# Nanobody replacements at a strand-and-loop site on SecB

The starting nanobody was modelled against several strands and an adjoining loop of the preprotein translocase subunit SecB.

Target sequence: MEQIKNSEFKFLGYRISKIECIIEDNFGVMSEKINHKINIINNFDSKNSRFVEVVLDISVKTESNSFNFFLQIKGGFEGNSEMDDILFKKLSQQNAPAILFPFARSIITSYTAQANIPPIILPALNFSQSN

Starting nanobody: QVQLVESGGGLVQAGGSLRLSCAASGSLDGILREGWYRQAPGKQRELVAAILWLDRITYADSVKGRFTLSRDNAKNTVYLQMNSLKPEDTAVYYCNVGKNKDYWGQGTQVTVSS

Modelled complex:
Amino acid sequence: MEQIKNSEFKFLGYRISKIECIIEDNFGVMSEKINHKINIINNFDSKNSRFVEVVLDISVKTESNSFNFFLQIKGGFEGNSEMDDILFKKLSQQNAPAILFPFARSIITSYTAQANIPPIILPALNFSQSN
Amino acid sequence: QVQLVESGGGLVQAGGSLRLSCAASGSLDGILREGWYRQAPGKQRELVAAILWLDRITYADSVKGRFTLSRDNAKNTVYLQMNSLKPEDTAVYYCNVGKNKDYWGQGTQVTVSS
Repeated sequence: MEQIKNSEFKFLGYRISKIECIIEDNFGVMSEKINHKINIINNFDSKNSRFVEVVLDISVKTESNSFNFFLQIKGGFEGNSEMDDILFKKLSQQNAPAILFPFARSIITSYTAQANIPPIILPALNFSQSN
Repeated sequence: QVQLVESGGGLVQAGGSLRLSCAASGSLDGILREGWYRQAPGKQRELVAAILWLDRITYADSVKGRFTLSRDNAKNTVYLQMNSLKPEDTAVYYCNVGKNKDYWGQGTQVTVSS
């Protein structure tokens, strides 16, 4: 992953817009595979060509749905005004999700630990292939 | 689609006050910017006030301290309180919402007589 200097592509912060968790009474009775799915949405600002909102929709569930967790996290990112348009779009599609995802990982792990179930730690993901 | 309905314009004496409202309806997910622009005769449309990402509010220098932008999330309505109005504030005021593209109201006339 290309290292990004703060002054060139700036992370402005994040907000959690949705968190849902259902844990059924039968969760943990047997060993189950845990699956995850991540969907990425880029919302570009028509009035500021160097601003993007990046949305991660993260679903984590057991095959039986005995555990079902959903998190929507939104991050704001701003590029230098002189940045190439193609570079800004590439950073928005690859670097922005990579910056935002560790916050989501931490939230999911902390939540599951506080719910007194085995903590779930999402693996490192490669966003360089998005698109 | 986003629909914007503006209200509150009119004729007022210098030093007076008006409050503009912009009610938004339709598909409101993903709004990145919402606020007001204005256009005086013979001039370009200019930003007056906007709510930006993470609810930061920005004002044009010419209106700072006189205009206040606020939002009622329950009504999906943005308000522009305009105090200490000057003849220079005379313009058509447009409500704006930005998501994947810009959505505009039809405009409301504000006229400030001296």

Numbering is sequential along each chain, not by an antibody scheme. In CDR2, Trp53 lay across target Leu12, Gly13, Phe51, Glu53, Gly75 and Gly76, while Leu54 and Asp55 met target Arg15. In CDR1, Leu32 rested against the strands and Arg33 paired with target Asp45. From CDR3, Asp102 reached target loop residues Ser46 and Lys47. However believable, all structures and binding effects here were computed, not measured.

## Contacts across the three CDRs

The variant p.Leu32Met + p.Asp55Glu ranked lower than the starting design. Leu32 had touched target Asn43, Asp45, Phe51 and Glu53, and Asp55 had formed a salt bridge with target Arg15. Both replacements were conservative, but no reliable pose emerged to explain the decline.

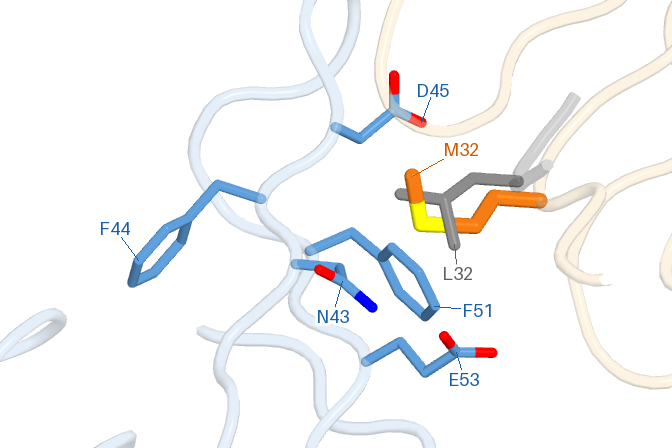
Replacement p.Leu32Met, with the old side chain gray, the new one orange, and target residues including Asn43, Phe51 and Glu53 blue. Here and below, any dashes link polar atoms that lie close in one sampled model; the discussion ignores those that don't recur across predictions.

With p.Leu52Met + p.Lys99Ser + p.Asp102Glu, predicted binding was improved, and this became the current lead. Lys99 had only grazed the target loop, whereas Ser99 made backbone hydrogen bonds with target Ser46, perhaps because a small residue allowed a closer approach. Glu102 still hydrogen-bonded to that serine, but lost the salt bridge to target Lys47 and sat near negatively charged target Asp45. Neither residue at position 52 made lasting contact.

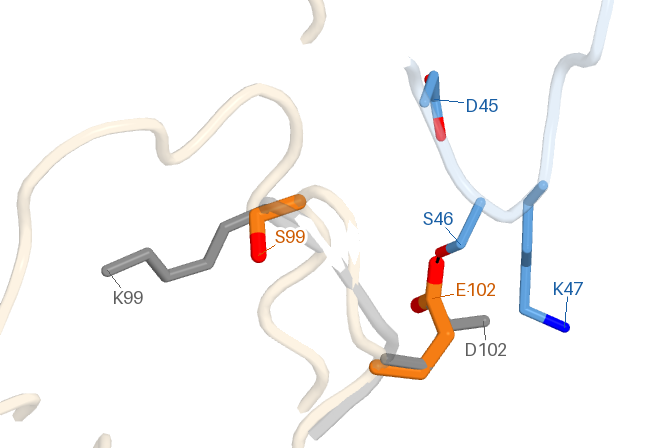
Replacements p.Asp102Glu + p.Lys99Ser beside target Asp45, Ser46 and Lys47.

The pair p.Leu54Phe + p.Ser99Lys was predicted to be deleterious. Phe54 extended leucine's contact with target Arg15 to Gly13 and Tyr14, but Lys99 gave up the backbone bonds to target Ser46. That loss may have outweighed the broader packing.

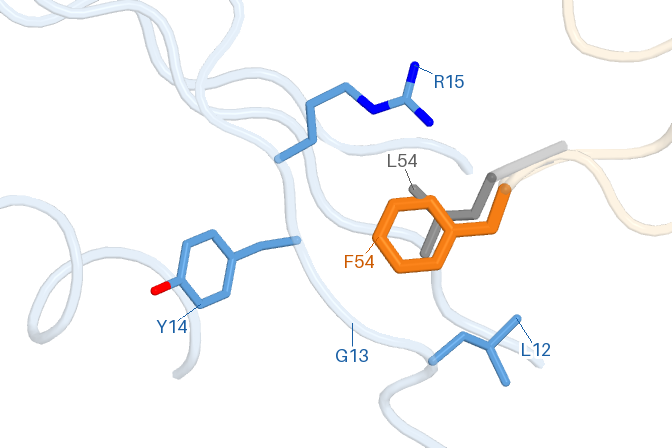
Replacement p.Leu54Phe near target Gly13, Tyr14 and Arg15.

## The strand face and neighbouring loop

Predicted binding was greatly reduced by p.Trp53Phe + p.Ser99Ile. Trp53 had covered the strand face and Ser99 had held target Ser46. The variant could not be placed confidently, and the two effects could not be separated.

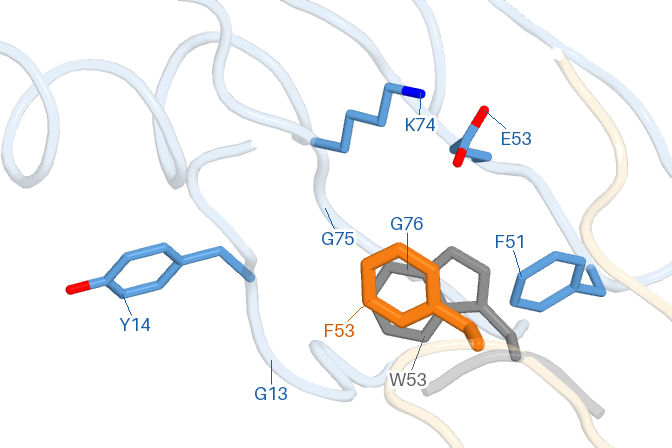
Replacement p.Trp53Phe over target Phe51, Glu53, Gly75 and Gly76.

The variant p.Trp53Phe + p.Glu102Gln ranked higher and became the current lead. Phe53 kept the packing against target Phe51, Glu53, Gly75 and Gly76, though it lost target Leu12, Gly13 and the hydrogen bond to Glu53. Uncharged Gln102 hydrogen-bonded to target Asp45 where like charges had met, and binder Asn100 gained a backbone bond to target Ser46. Since phenylalanine was tolerated here, Ile99 became the likelier cause of the preceding drop.

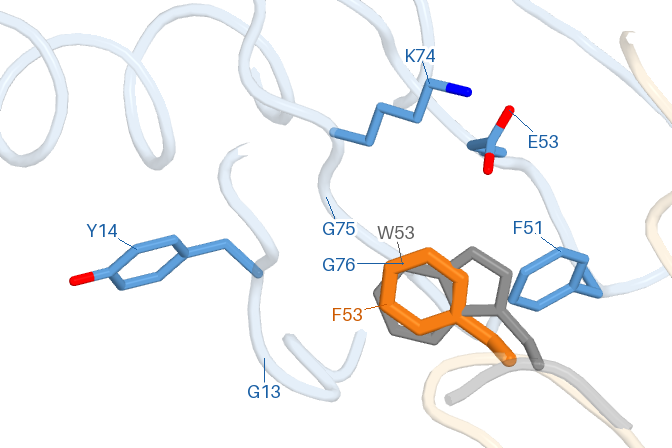
Replacement p.Trp53Phe among target Gly13, Phe51, Glu53 and Gly76.

Next, p.Gly30Tyr + p.Gln102Glu was predicted to be beneficial and was carried forward as the current lead. Where glycine had made no stable contact, Tyr30 lay against target Asn43 and hydrogen-bonded to the backbone of target Phe44. Binder Arg56 gained a bond to the target Leu12 backbone, while binder Leu32 left target Asn43 and binder Asn100 lost its backbone bonds. Glu102 brought negative charge back beside target Asp45, so tyrosine seemed the likelier contributor, although it was not tested alone.

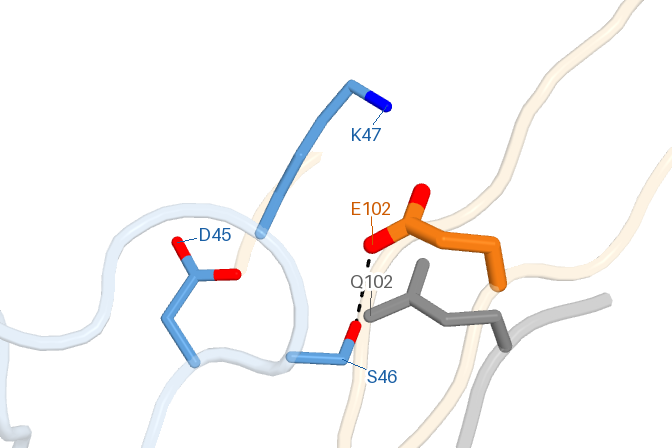
Replacement p.Gln102Glu beside target Asp45, Ser46 and Lys47.

## CDR1 and the surrounding contacts

The double replacement p.Leu32Lys + p.Arg33Lys ranked far lower and gave no dependable pose. Leu32 had packed against target Asp45, Phe51 and Glu53, and Arg33 had paired with that aspartate. Charge may have suited the leucine's site poorly, and lysine cannot reproduce arginine's hydrogen-bonding geometry.

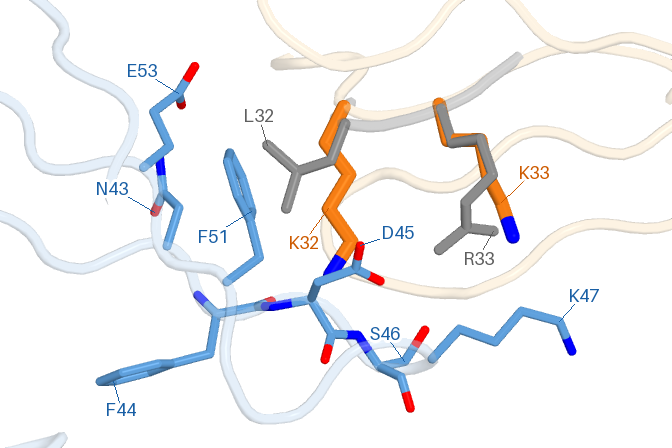
Replacements p.Leu32Lys + p.Arg33Lys, laid onto the earlier design's pose, near target Asp45, Lys47, Phe51 and Glu53.

For p.Tyr30Asp + p.Phe53Trp, predicted binding was sharply reduced. Asp30 lost tyrosine's contacts and approached target Glu53, suggesting repulsion. Trp53 regained its broad footprint and hydrogen bond, but binder Arg56 lost its bond to target Leu12. Wider coverage of the strands did not rescue the pair.

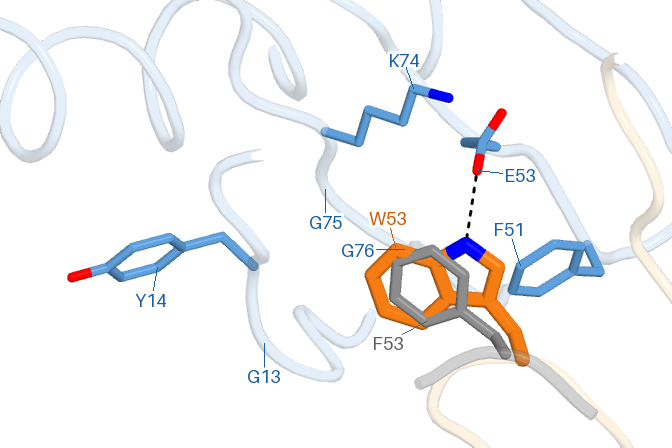
Replacement p.Phe53Trp over target Gly13, Phe51, Glu53 and Lys74.

Together, p.Tyr30Lys + p.Arg33Ser + p.Asp55Glu were predicted to be strongly deleterious. They removed the ring beside target Asn43 and the arginine paired with target Asp45, and lengthened the acid facing target Arg15. Without a trustworthy pose, their individual roles stayed unclear.

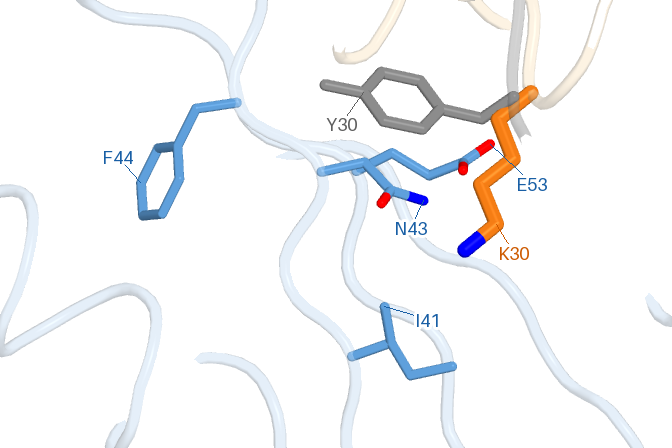
Replacement p.Tyr30Lys near target Ile41, Asn43, Phe44 and Glu53.

The variant p.Tyr30Gly + p.Leu32Ile ranked lower. Gly30 only brushed target Asn43 and lacked the bond to target Phe44. Ile32 kept leucine's contacts and added target Asn43, binder Phe53 reached target Lys74, and binder Asn100 bonded to the target Phe44 backbone. These gains may have partly offset the missing ring.

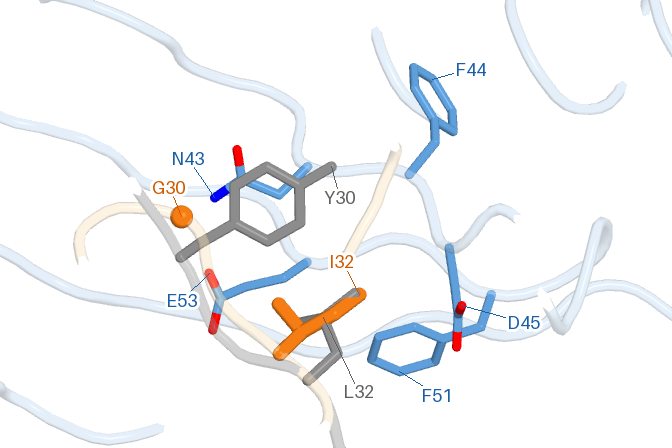
Replacements p.Leu32Ile + p.Tyr30Gly beside target Asn43, Phe44 and Phe51.

Predicted binding was much reduced with p.Tyr30Asn + p.Glu102Asp. Asn30 still touched target Asn43 but made no bond to target Phe44. Asp102 retained contact with target Ser46 and Lys47, which pointed tentatively to position 30.

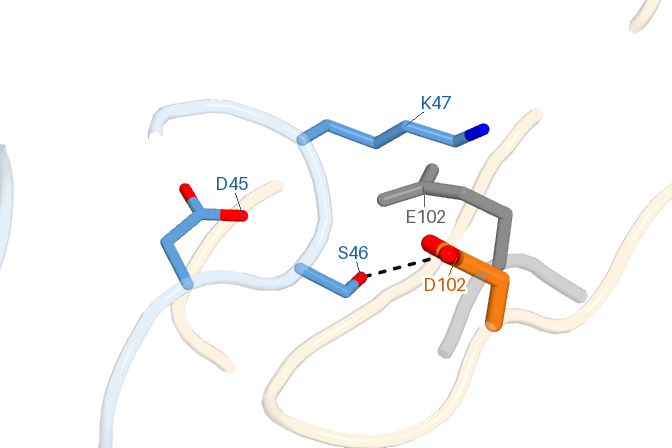
Replacement p.Glu102Asp beside target Asp45, Ser46 and Lys47.

Combining p.Tyr30Ser + p.Phe53His gave a variant that ranked far lower. Ser30 traded tyrosine's contacts for a hydrogen bond to target Asn43, while His53 touched the same residues as phenylalanine. Less hydrophobic surface at both sites was a possible cause.

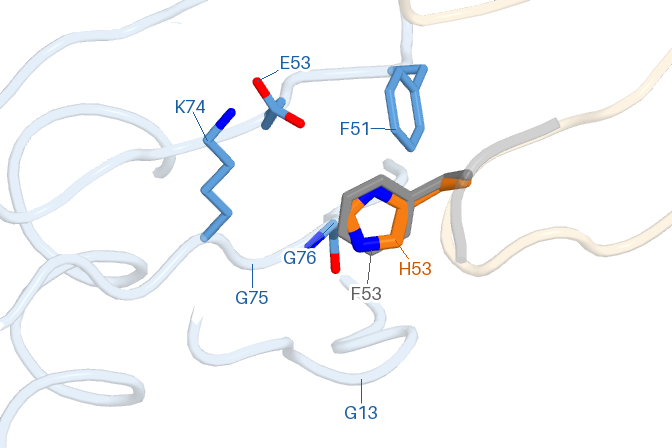
Replacement p.Phe53His over target Phe51, Glu53, Gly75 and Gly76.

The pair p.Tyr30Ser + p.Lys101Gly was predicted to be highly deleterious, and its placement was uncertain. Lys101 had scarcely met target Ser46, so losing the Tyr30 contacts, or loosening CDR3 with glycine, seemed more plausible explanations than losing that touch.

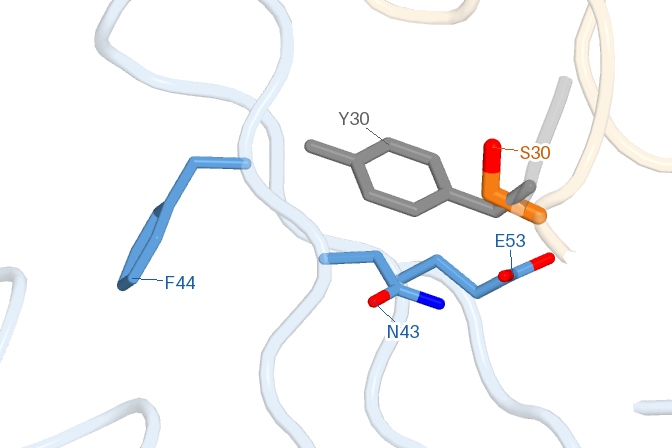
Replacement p.Tyr30Ser, laid onto the earlier design's pose, near target Asn43, Phe44 and Glu53.

## Around target Ser46 and Arg15

With p.Asp55Tyr + p.Ser99Arg, predicted binding was greatly reduced. No convincing pose was found. Tyrosine removed the charge that had paired with target Arg15, and arginine may have been too large where Ser99 had bonded to target Ser46.

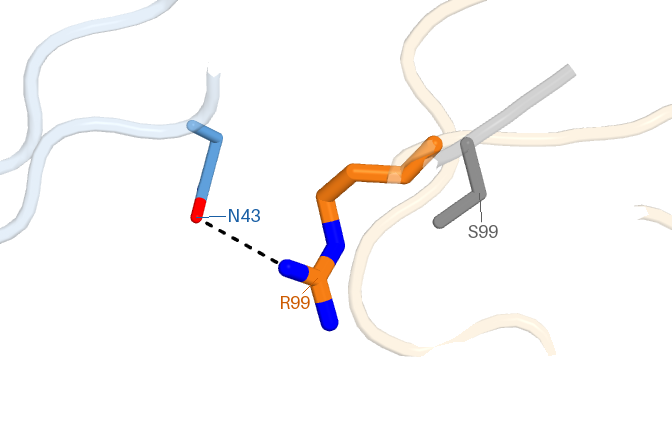
Replacement p.Ser99Arg with target Asn43.

The variant p.Ser99Thr + p.Asn100His ranked lower than the current lead. Thr99 preserved the backbone bonds to target Ser46, and His100, like asparagine, only skimmed target Phe44 and Ser46. The contacts did not explain the decline.

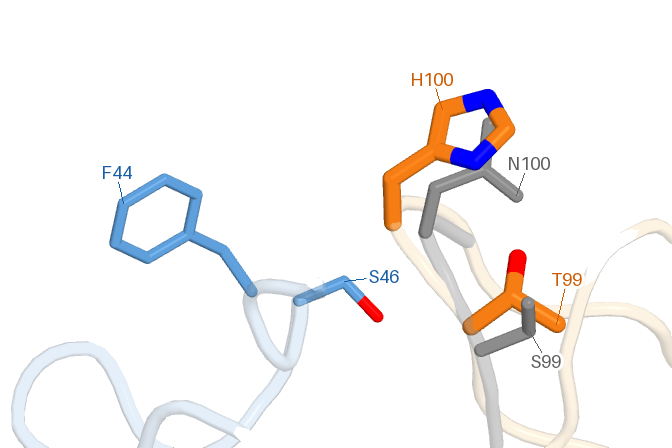
Replacements p.Ser99Thr + p.Asn100His near target Phe44 and Ser46.

The combination p.Asp29Ser + p.Tyr30Gly + p.Glu102Asp was predicted to be strongly deleterious. Position 29 made no persistent contact before or after. Asp102 recovered the salt bridge to target Lys47, but binder Tyr37 left that lysine and Gly30 lost the hold on target Asn43 and Phe44. The restored charge pair apparently could not compensate.

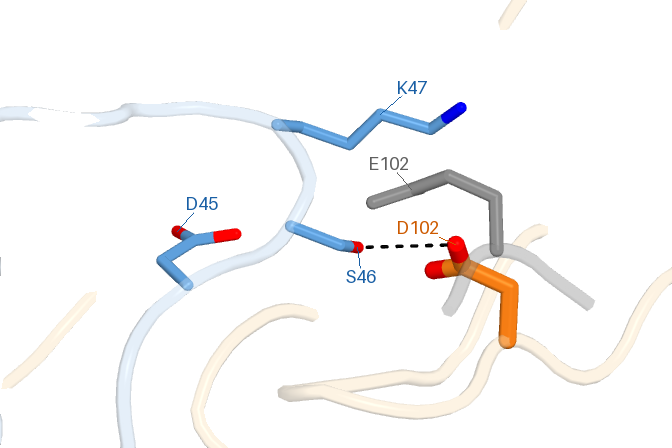
Replacement p.Glu102Asp at target Asp45, Ser46 and Lys47.

The variant p.Phe53Tyr + p.Leu54Arg ranked far lower. Tyr53 gained a hydrogen bond to the target Gly76 backbone but lost contact with target Gly75. Arg54 bonded to the target Tyr14 backbone, yet put positive charge against target Arg15, where leucine had packed. Binder Asp55 lost its salt bridge to that residue, and binder Tyr37 left target Lys47. Repulsion and lost contacts may have outweighed the new bonds.

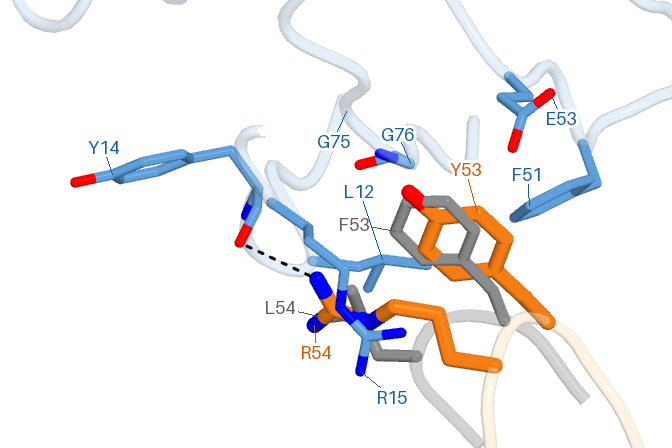
Replacements p.Phe53Tyr + p.Leu54Arg near target Tyr14, Arg15, Gly75 and Gly76.

## The whole interface

The best design carried p.Gly30Tyr + p.Leu52Met + p.Trp53Phe + p.Lys99Ser + p.Asp102Glu. It ranked far higher than the start, and its interface was predicted with moderate confidence.

Final nanobody: QVQLVESGGGLVQAGGSLRLSCAASGSLDYILREGWYRQAPGKQRELVAAIMFLDRITYADSVKGRFTLSRDNAKNTVYLQMNSLKPEDTAVYYCNVGSNKEYWGQGTQVTVSS

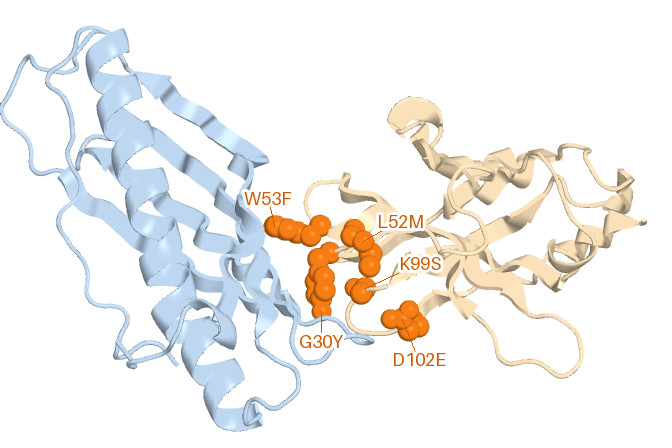
The final complex, with SecB pale blue, the nanobody pale orange and side chains that differ from the start as orange spheres.

Because replacements always came in groups, preferences at single positions remained inferences. The predictions most consistently favored tyrosine at binder position 30, able both to cover target Asn43 and to reach the target Phe44 backbone. Every variant that removed it ranked lower. At binder position 53 they favored phenylalanine, whose flat, nonpolar ring suits the surface formed by target Phe51, Gly75 and Gly76. At position 99 they favored a small serine, with backbone bonds to target Ser46.

The favored binder also kept Leu32 and Leu54 for packing, Arg33 opposite target Asp45, and Asp55 opposite target Arg15. Position 102 accepted glutamate or glutamine as a hydrogen-bond partner for target Ser46. The predictions argued against small or charged residues at binder position 30, positive charge at 32 or 54, more polar rings at 53, long or branched side chains at 99, and giving up the salt bridges at 33 and 55.